Redesigning a minibinder against the MGS-like domain of yeast URA2

The target is the MGS-like domain of the multifunctional protein URA2 from Saccharomyces cerevisiae.

Target sequence: FKLPKKNILLSIGSYKEKQELLSSVQKLYNMGYKLFATSGTADFLSEHGIAVQYLEVLNKDDDDQKSEYSLTQHLANNEIDLYINLPSANRFRRPASYVSKGYKTRRLAVDYSVPLVTNVKCAKLLIEAISRNITLDVSERDAQTSHRTITLP

Starting binder sequence: GEDERQKNLKQVARIMVKLLKKIAKKGGKKIDEDFLKQFKQELDEAIKKAKDIDDDEEIYDELADIFEKYLEKLKKQ

Backbone model:
Amino acid sequence: FKLPKKNILLSIGSYKEKQELLSSVQKLYNMGYKLFATSGTADFLSEHGIAVQYLEVLNKDDDDQKSEYSLTQHLANNEIDLYINLPSANRFRRPASYVSKGYKTRRLAVDYSVPLVTNVKCAKLLIEAISRNITLDVSERDAQTSHRTITLP
Amino acid sequence: GEDERQKNLKQVARIMVKLLKKIAKKGGKKIDEDFLKQFKQELDEAIKKAKDIDDDEEIYDELADIFEKYLEKLKKQ
Repeated sequence: FKLPKKNILLSIGSYKEKQELLSSVQKLYNMGYKLFATSGTADFLSEHGIAVQYLEVLNKDDDDQKSEYSLTQHLANNEIDLYINLPSANRFRRPASYVSKGYKTRRLAVDYSVPLVTNVKCAKLLIEAISRNITLDVSERDAQTSHRTITLP
Repeated sequence: GEDERQKNLKQVARIMVKLLKKIAKKGGKKIDEDFLKQFKQELDEAIKKAKDIDDDEEIYDELADIFEKYLEKLKKQ
């Protein structure tokens, strides 16, 4: 049995929201989703036994040589199907002149039409809705992808 | 409250639409305007029903059923 790849990028700023979303991410991992994460999120998920590919925002000089680690290139090249970006607590609002890496990547997701989730409750809702089965790949008209009810607590 | 819940559900629906379009494109399937209109209408009706539903799990199940239904329609193309 082989699951089709579905590429999900995760960047979760607060530890509380990392913990809150952990069971949802575990479901995606167990279903065979290919997961990408930024540094703090990648460390957290790896510590919990969830294999992810590390991505970061690179400068121009490094971006061409380290494209497998480039978040920007993965967004631009249509290699991310869903971006879950949960920024850290709202009390860290910044003046308009400050541009964080998180803000830049959210803007890039919008520019490249990558579906973007920025709220933990929305992320949990969406993951629950899409985790019901393995039919998210519609590339083949194939009877062997029949509907199955599988309960995985 | 209920306004925040409705806002979140509408955001999920918008993301589901974008995700369905991306899945269809990646799978070489086509979405015409009528197909998309029907999908959006079913999501909107489910969200309106959520006002009368206390159990969030029921809402999740209905949205998931709708999403799965339209994925199956794409697979049958």

All structures and binding effects here come from computation, not measurement.

1. Y60L is predicted to boost binding. On the binder's third helix, Y60 rests against the target's L125 and E128. Leucine keeps both and adds R132 as the binder settles into a different position, so a compact hydrophobic side chain may fit this spot better than a ring. This mutant becomes the running best.

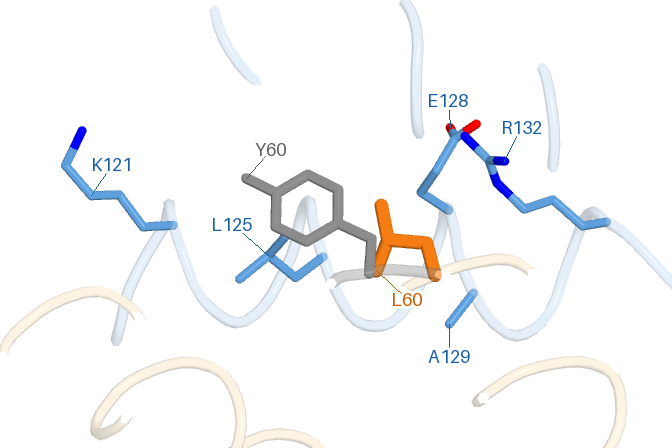
Y60L beside the target's L125, E128 and R132, with the old side chain gray, the new one orange and target residues blue. Dashes in these pictures mark polar contacts in a single prediction; only those that persist from model to model count as bonds in the text.

2. With K18R/K26L, predicted binding is far weaker. On the binder's first helix, K18 lies against the target's P115, while K26 touches N78 and forms a salt bridge with D81. Leucine cannot make that bridge, a plausible cost, but the mutant has no reliable modelled placement and either replacement could be responsible.

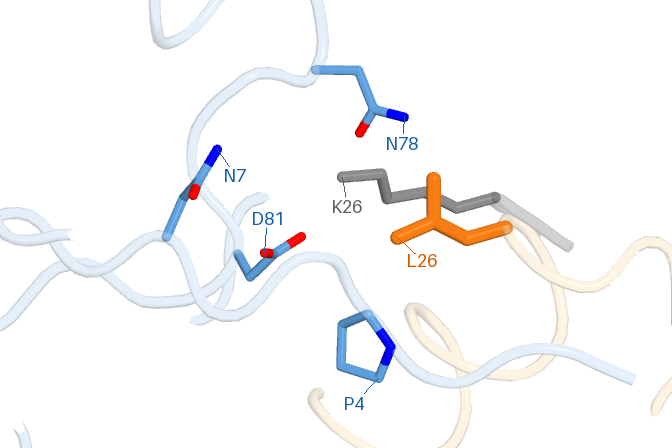
K26L near the target's N78 and D81.

3. V12M/E72M is inferior by the score. V12, on the first helix, nestles among the target's C122, L125 and L126. The longer methionine loses C122, although the binder's L19 gains the target's I130. Position 72, on the third helix, has no steady contact either way, which casts suspicion on M12 without isolating it.

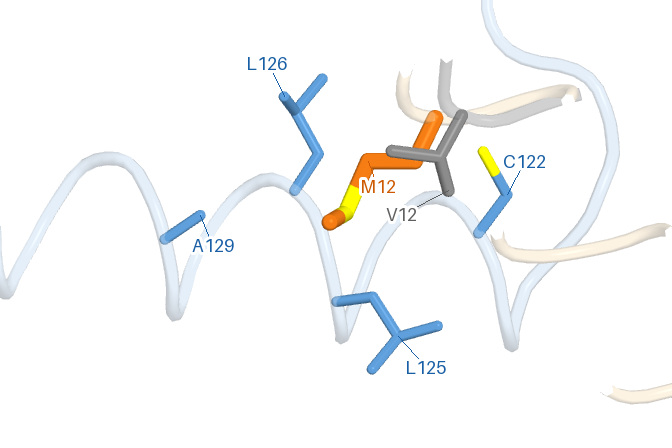
V12M among the target's C122, L125 and L126.

4. V12F/D65S is predicted to diminish binding, and how it docks is uncertain. D65, on the third helix, has no lasting contact to lose. Phenylalanine, like methionine, may be too large for valine's place on the target's helix, though neither is tested alone.

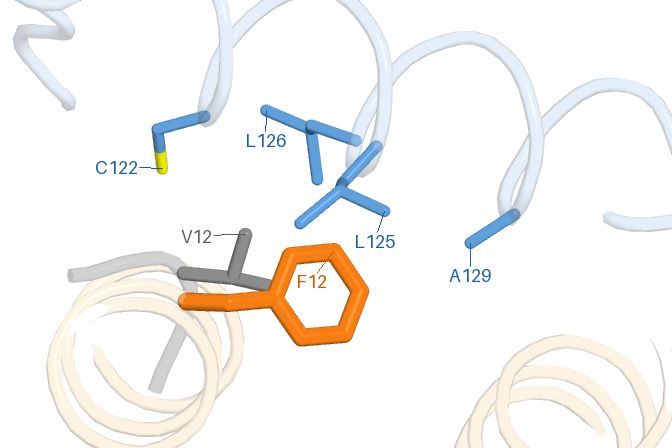
V12F beside the target's C122, L125 and L126.

5. Predicted binding is much weaker for L19Y/K22E. On the first helix, L19 grazes the target's D81 and P115, while K22 touches both and hydrogen-bonds to N78 and the backbone of I80. The mutant cannot be placed with confidence. Glutamate cannot donate those bonds and would put negative charge near D81, and tyrosine may add crowding.

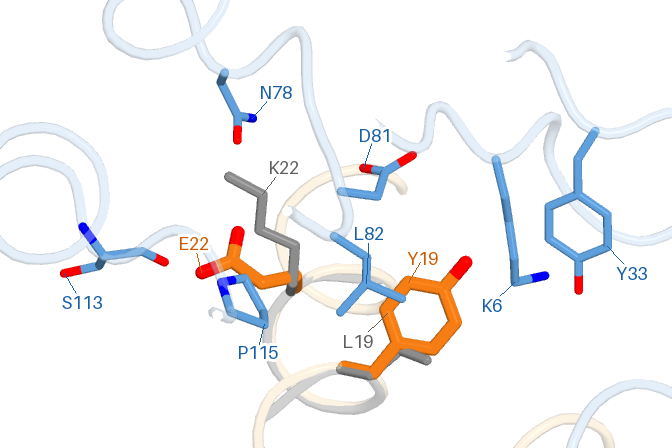
L19Y/K22E laid onto the earlier design's pose, near the target's N78, D81 and P115.

6. I23E/E57D is far superior by the score. On the first helix, position 23 trades a nonpolar contact with the target's P4 for a salt bridge with K6. On the third, D57 keeps glutamate's salt bridge to the target's R132, but loses a backbone hydrogen bond and sits near the like-charged E128. The binder's K22 also loses its bond to the target's I80. The new bridge is the likeliest benefit, and both replacements enter the running best.

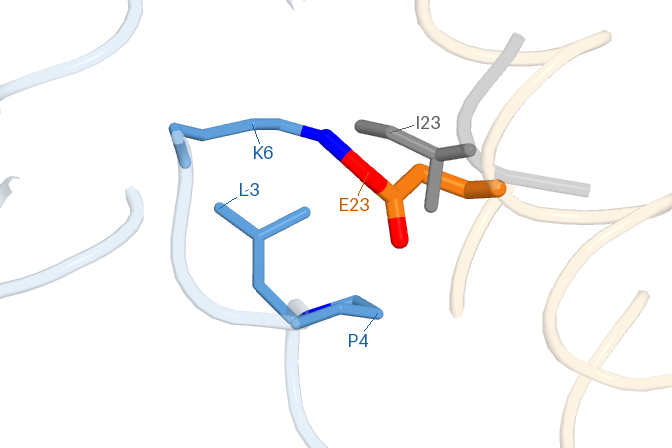
I23E near the target's P4 and K6.

7. K26R/K75R is predicted to boost binding. R26 preserves the bridge to the target's D81, though it approaches the positive K6. Near the end of the third helix, K75 has no steady partner, whereas R75 hydrogen-bonds to the backbone of the target's T135 and D137 and leans on V138 and E140. The binder's E23 also gains the target's V138, and its E68 gains I134 and T135. Arginine's broad hydrogen-bonding tip may secure this loop. Both replacements are carried forward.

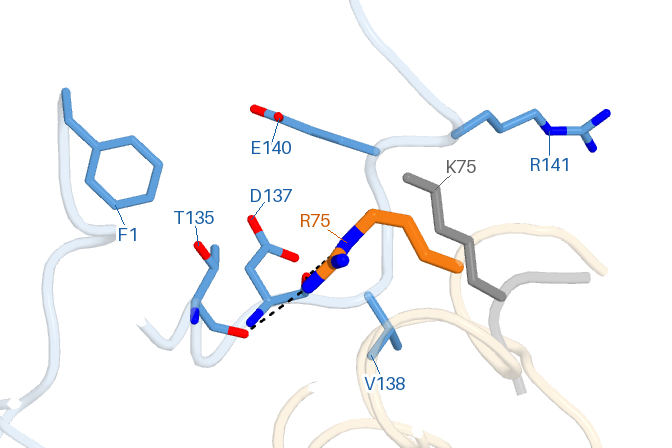
K75R along the target's T135, D137, V138 and E140.

8. D57Q gives weaker predicted binding. In the running best, D57 has a salt bridge and a backbone hydrogen bond with the target's R132. Neutral glutamine loses both and lies against E128 as the binder shifts, suggesting that negative charge matters here.

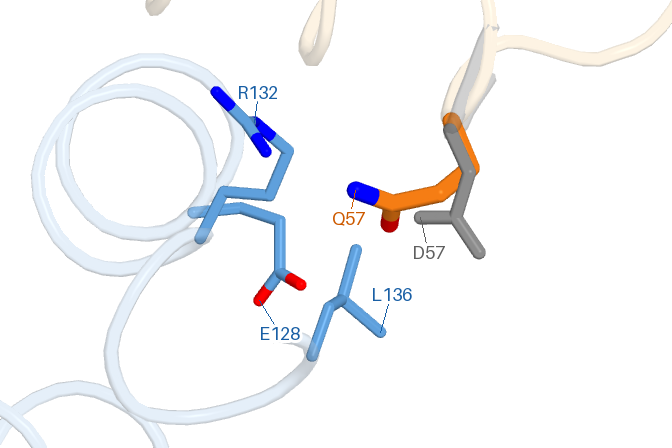
D57Q near the target's E128 and R132.

9. D61W is predicted to diminish binding sharply. One helical turn from D57, the binder's D61 also forms a salt bridge with the target's R132. Tryptophan lies against R132 and L136 instead, and the binder moves. The added nonpolar contact apparently cannot make up for the lost charge pair.

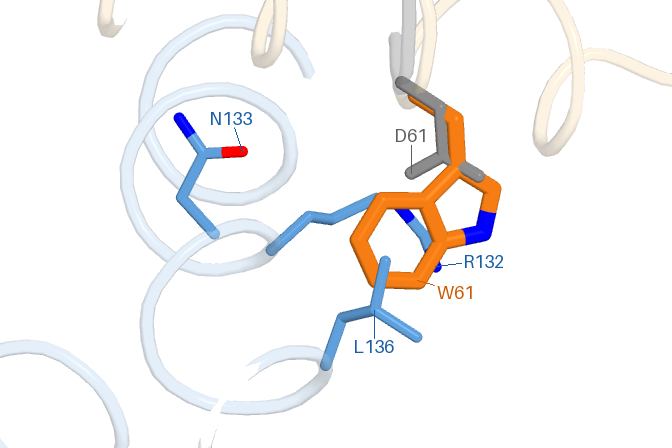
D61W beside the target's R132 and L136.

10. R26H/D61E is far inferior by the score. Histidine, shorter than arginine and mostly neutral, loses the target's D81. E61 keeps its charge but only brushes the target's R132 in the repositioned complex. Either lost bridge could explain the result, and the right charge alone does not seem to guarantee a pairing.

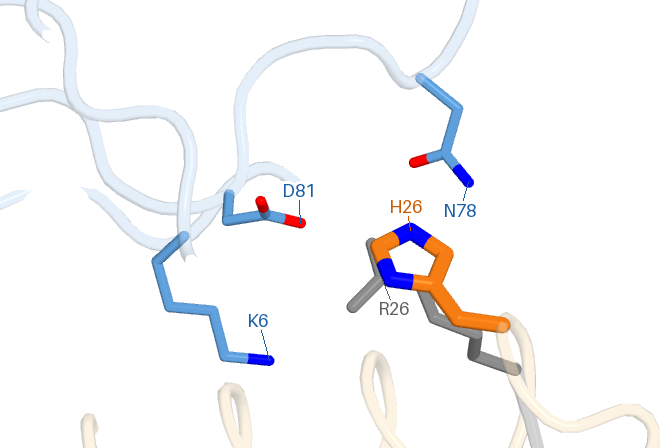
R26H near the target's K6 and D81.

11. For E23L, predicted binding is much weaker. The binder's E23 now bridges to the target's K6 and touches L136 and V138, despite the acidic D81 and D137 nearby. Leucine touches K6 and D81 but gives up the bridge and the L136 and V138 contacts as the binder shifts. This single replacement supports the value of glutamate here.

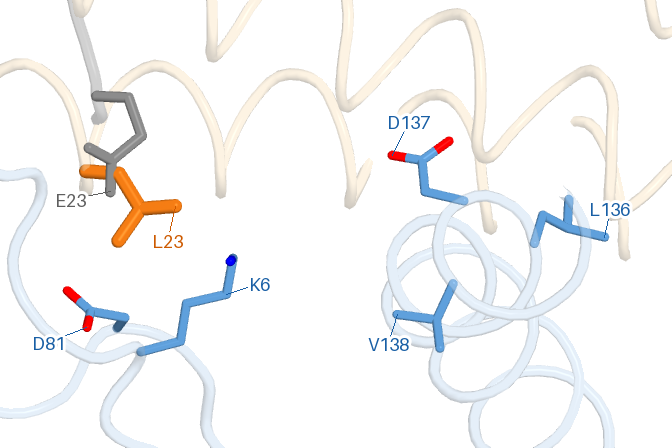
E23L among the target's K6, D81, L136 and V138.

12. E23D is also predicted to diminish binding greatly. Aspartate has the same charge but is one carbon shorter. In the altered complex it loses the target's K6, L136 and V138 and merely grazes N133. Position 23 appears to need reach as well as charge.

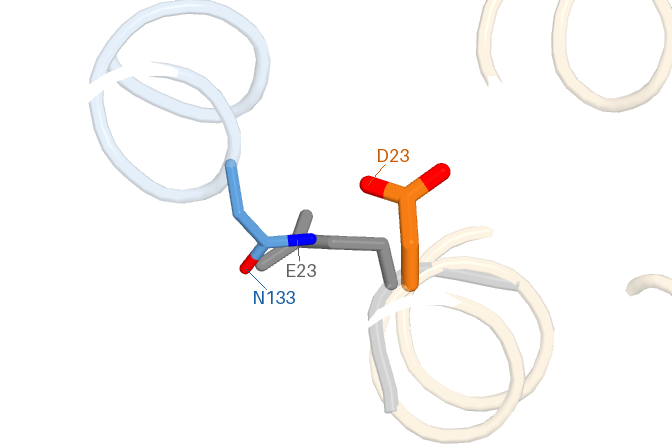
E23D near the target's N133, with the old binder laid onto the new pose.

13. By the score, L9I is far inferior. L9, on the first helix, only skims the target's L125. Isoleucine makes no steady contact, and the binder moves, taking E23 away from the target's L136. So faint a contact hardly explains the drop, but isoleucine's branch near the backbone might disturb the binder's own packing.

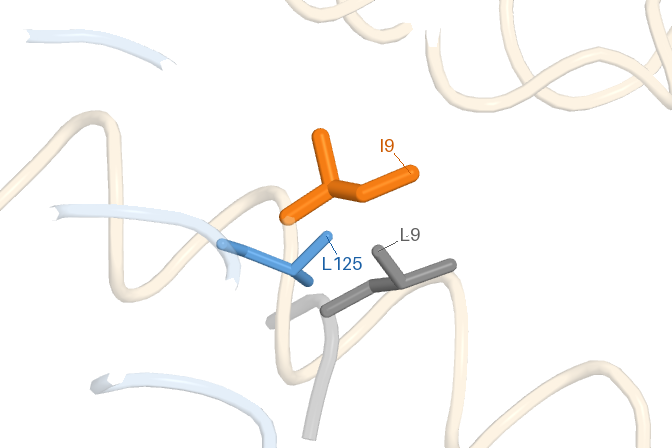
L9I near the target's L125.

14. N8Y/A64Y has far weaker predicted binding and no dependable docking arrangement. N8, early in the first helix, lightly touches the target's N119, K121, C122 and L125. A64, on the third, sits against the target's R132 and I134. A tyrosine may not fit in alanine's space, though the two effects cannot be separated.

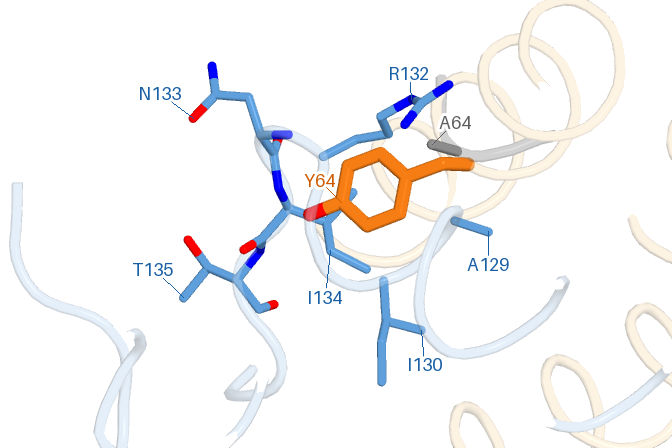
A64Y laid onto the earlier design's pose, beside the target's R132 and I134.

15. G27L is predicted to diminish binding substantially. G27, at the end of the first helix, just reaches the target's V138 and S139. Leucine finds no steady partner, and the binder is displaced. Glycine may leave room for the target's loop or help the binder's chain turn.

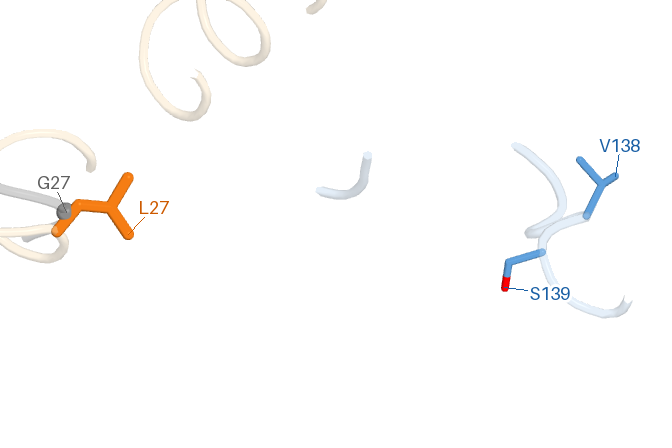
G27L near the target's V138 and S139.

16. L60Y/R75H is much inferior by the score, and its position on the target is unresolved. It restores the tyrosine that fared worse beside the target's L125 and E128, and removes the arginine that bonds to the backbone of T135 and D137. Histidine probably lacks the reach to take over, so both replacements may contribute.

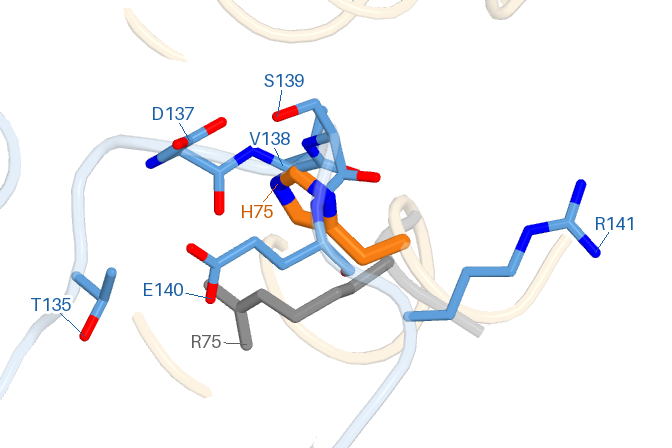
R75H laid onto the earlier design's pose, along the target's T135, D137 and V138.

17. With A24V, predicted binding is far weaker. A24, on the first helix, has only a glancing contact with the target's V138. Valine loses it, and the binder shifts, with E23 leaving the target's L136. The contacts say little about why, though valine is bulkier and less suited to a helix.

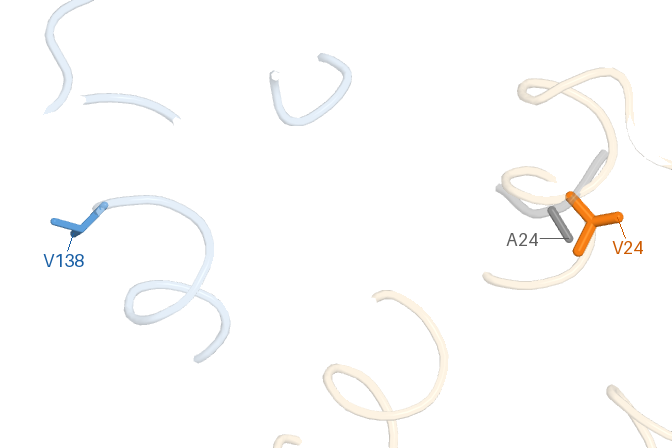
A24V near the target's V138.

18. N8F/E68R is predicted to diminish binding severely. F8 lies against the target's N119 and K121. On the third helix, E68 touches the target's I134 and hydrogen-bonds to the backbone of T135, whereas R68 meets only N133 in a shifted complex. Losing that hold on the loop is a plausible cause, but F8 may share the blame.

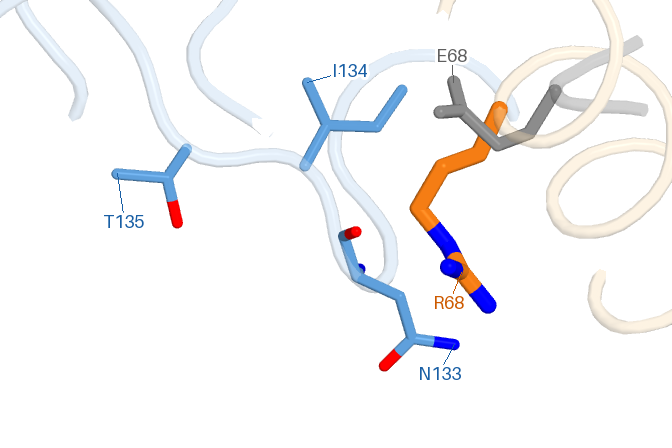
E68R near the target's N133, I134 and T135.

19. I15L leaves predicted binding about the same. I15, on the first helix, fits against the target's V117 and L126. Leucine keeps both and adds P115, while the binder's E23 loses the target's V138. This hydrophobic patch seems to accept either shape, and the running best keeps isoleucine.

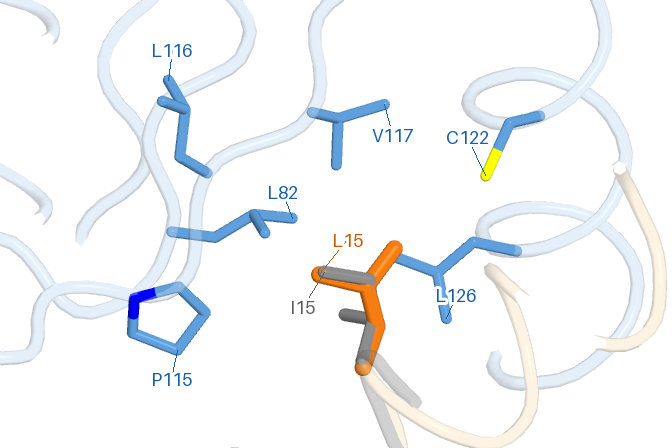
I15L beside the target's P115, V117 and L126.

The overall best design is mutant 7, which carries I23E/K26R/E57D/Y60L/K75R. Its predicted binding is far stronger than that of the starting design, and its interface is modelled with confidence.

Final binder sequence: GEDERQKNLKQVARIMVKLLKKEAKRGGKKIDEDFLKQFKQELDEAIKKAKDIDDDDEILDELADIFEKYLEKLRKQ

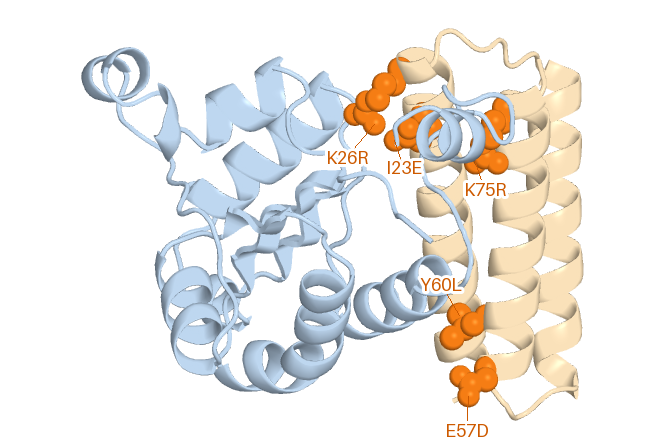
The final complex, with the target pale blue, the binder pale orange and the side chains that differ from the start as orange spheres.

The predictions favor a binder that covers the target's hydrophobic surface with modest side chains. That means valine at binder position 12 against the target's C122, L125 and L126, isoleucine or leucine at 15 against V117 and L126, and leucine rather than tyrosine at 60 against L125 and E128.

Around this surface, they favor charged side chains of the right length. The binder's E23 pairs with the target's K6, and neither leucine nor aspartate can stand in for it. A long positive side chain at binder position 26 meets the target's D81, beside the hydrogen bond from the binder's K22 to the target's N78. Aspartates at binder positions 57 and 61 engage the target's R132.

The target's loop from I134 to E140 is held in the model by nonpolar contacts from the binder's A64, F67, L71 and L74, and by hydrogen bonds from E68 and R75 to the loop's backbone. Of the nonpolar group, only A64 is varied here.

The predictions argue against removing the salt bridges, enlarging the binder's A24 or G27, or swapping its L9 for isoleucine, even though those last positions hardly touch the target. Aromatic rings at binder positions 8, 12, 19 and 64 also appear only in mutants with weaker predicted binding, but each comes with a second replacement, so that warning is less certain.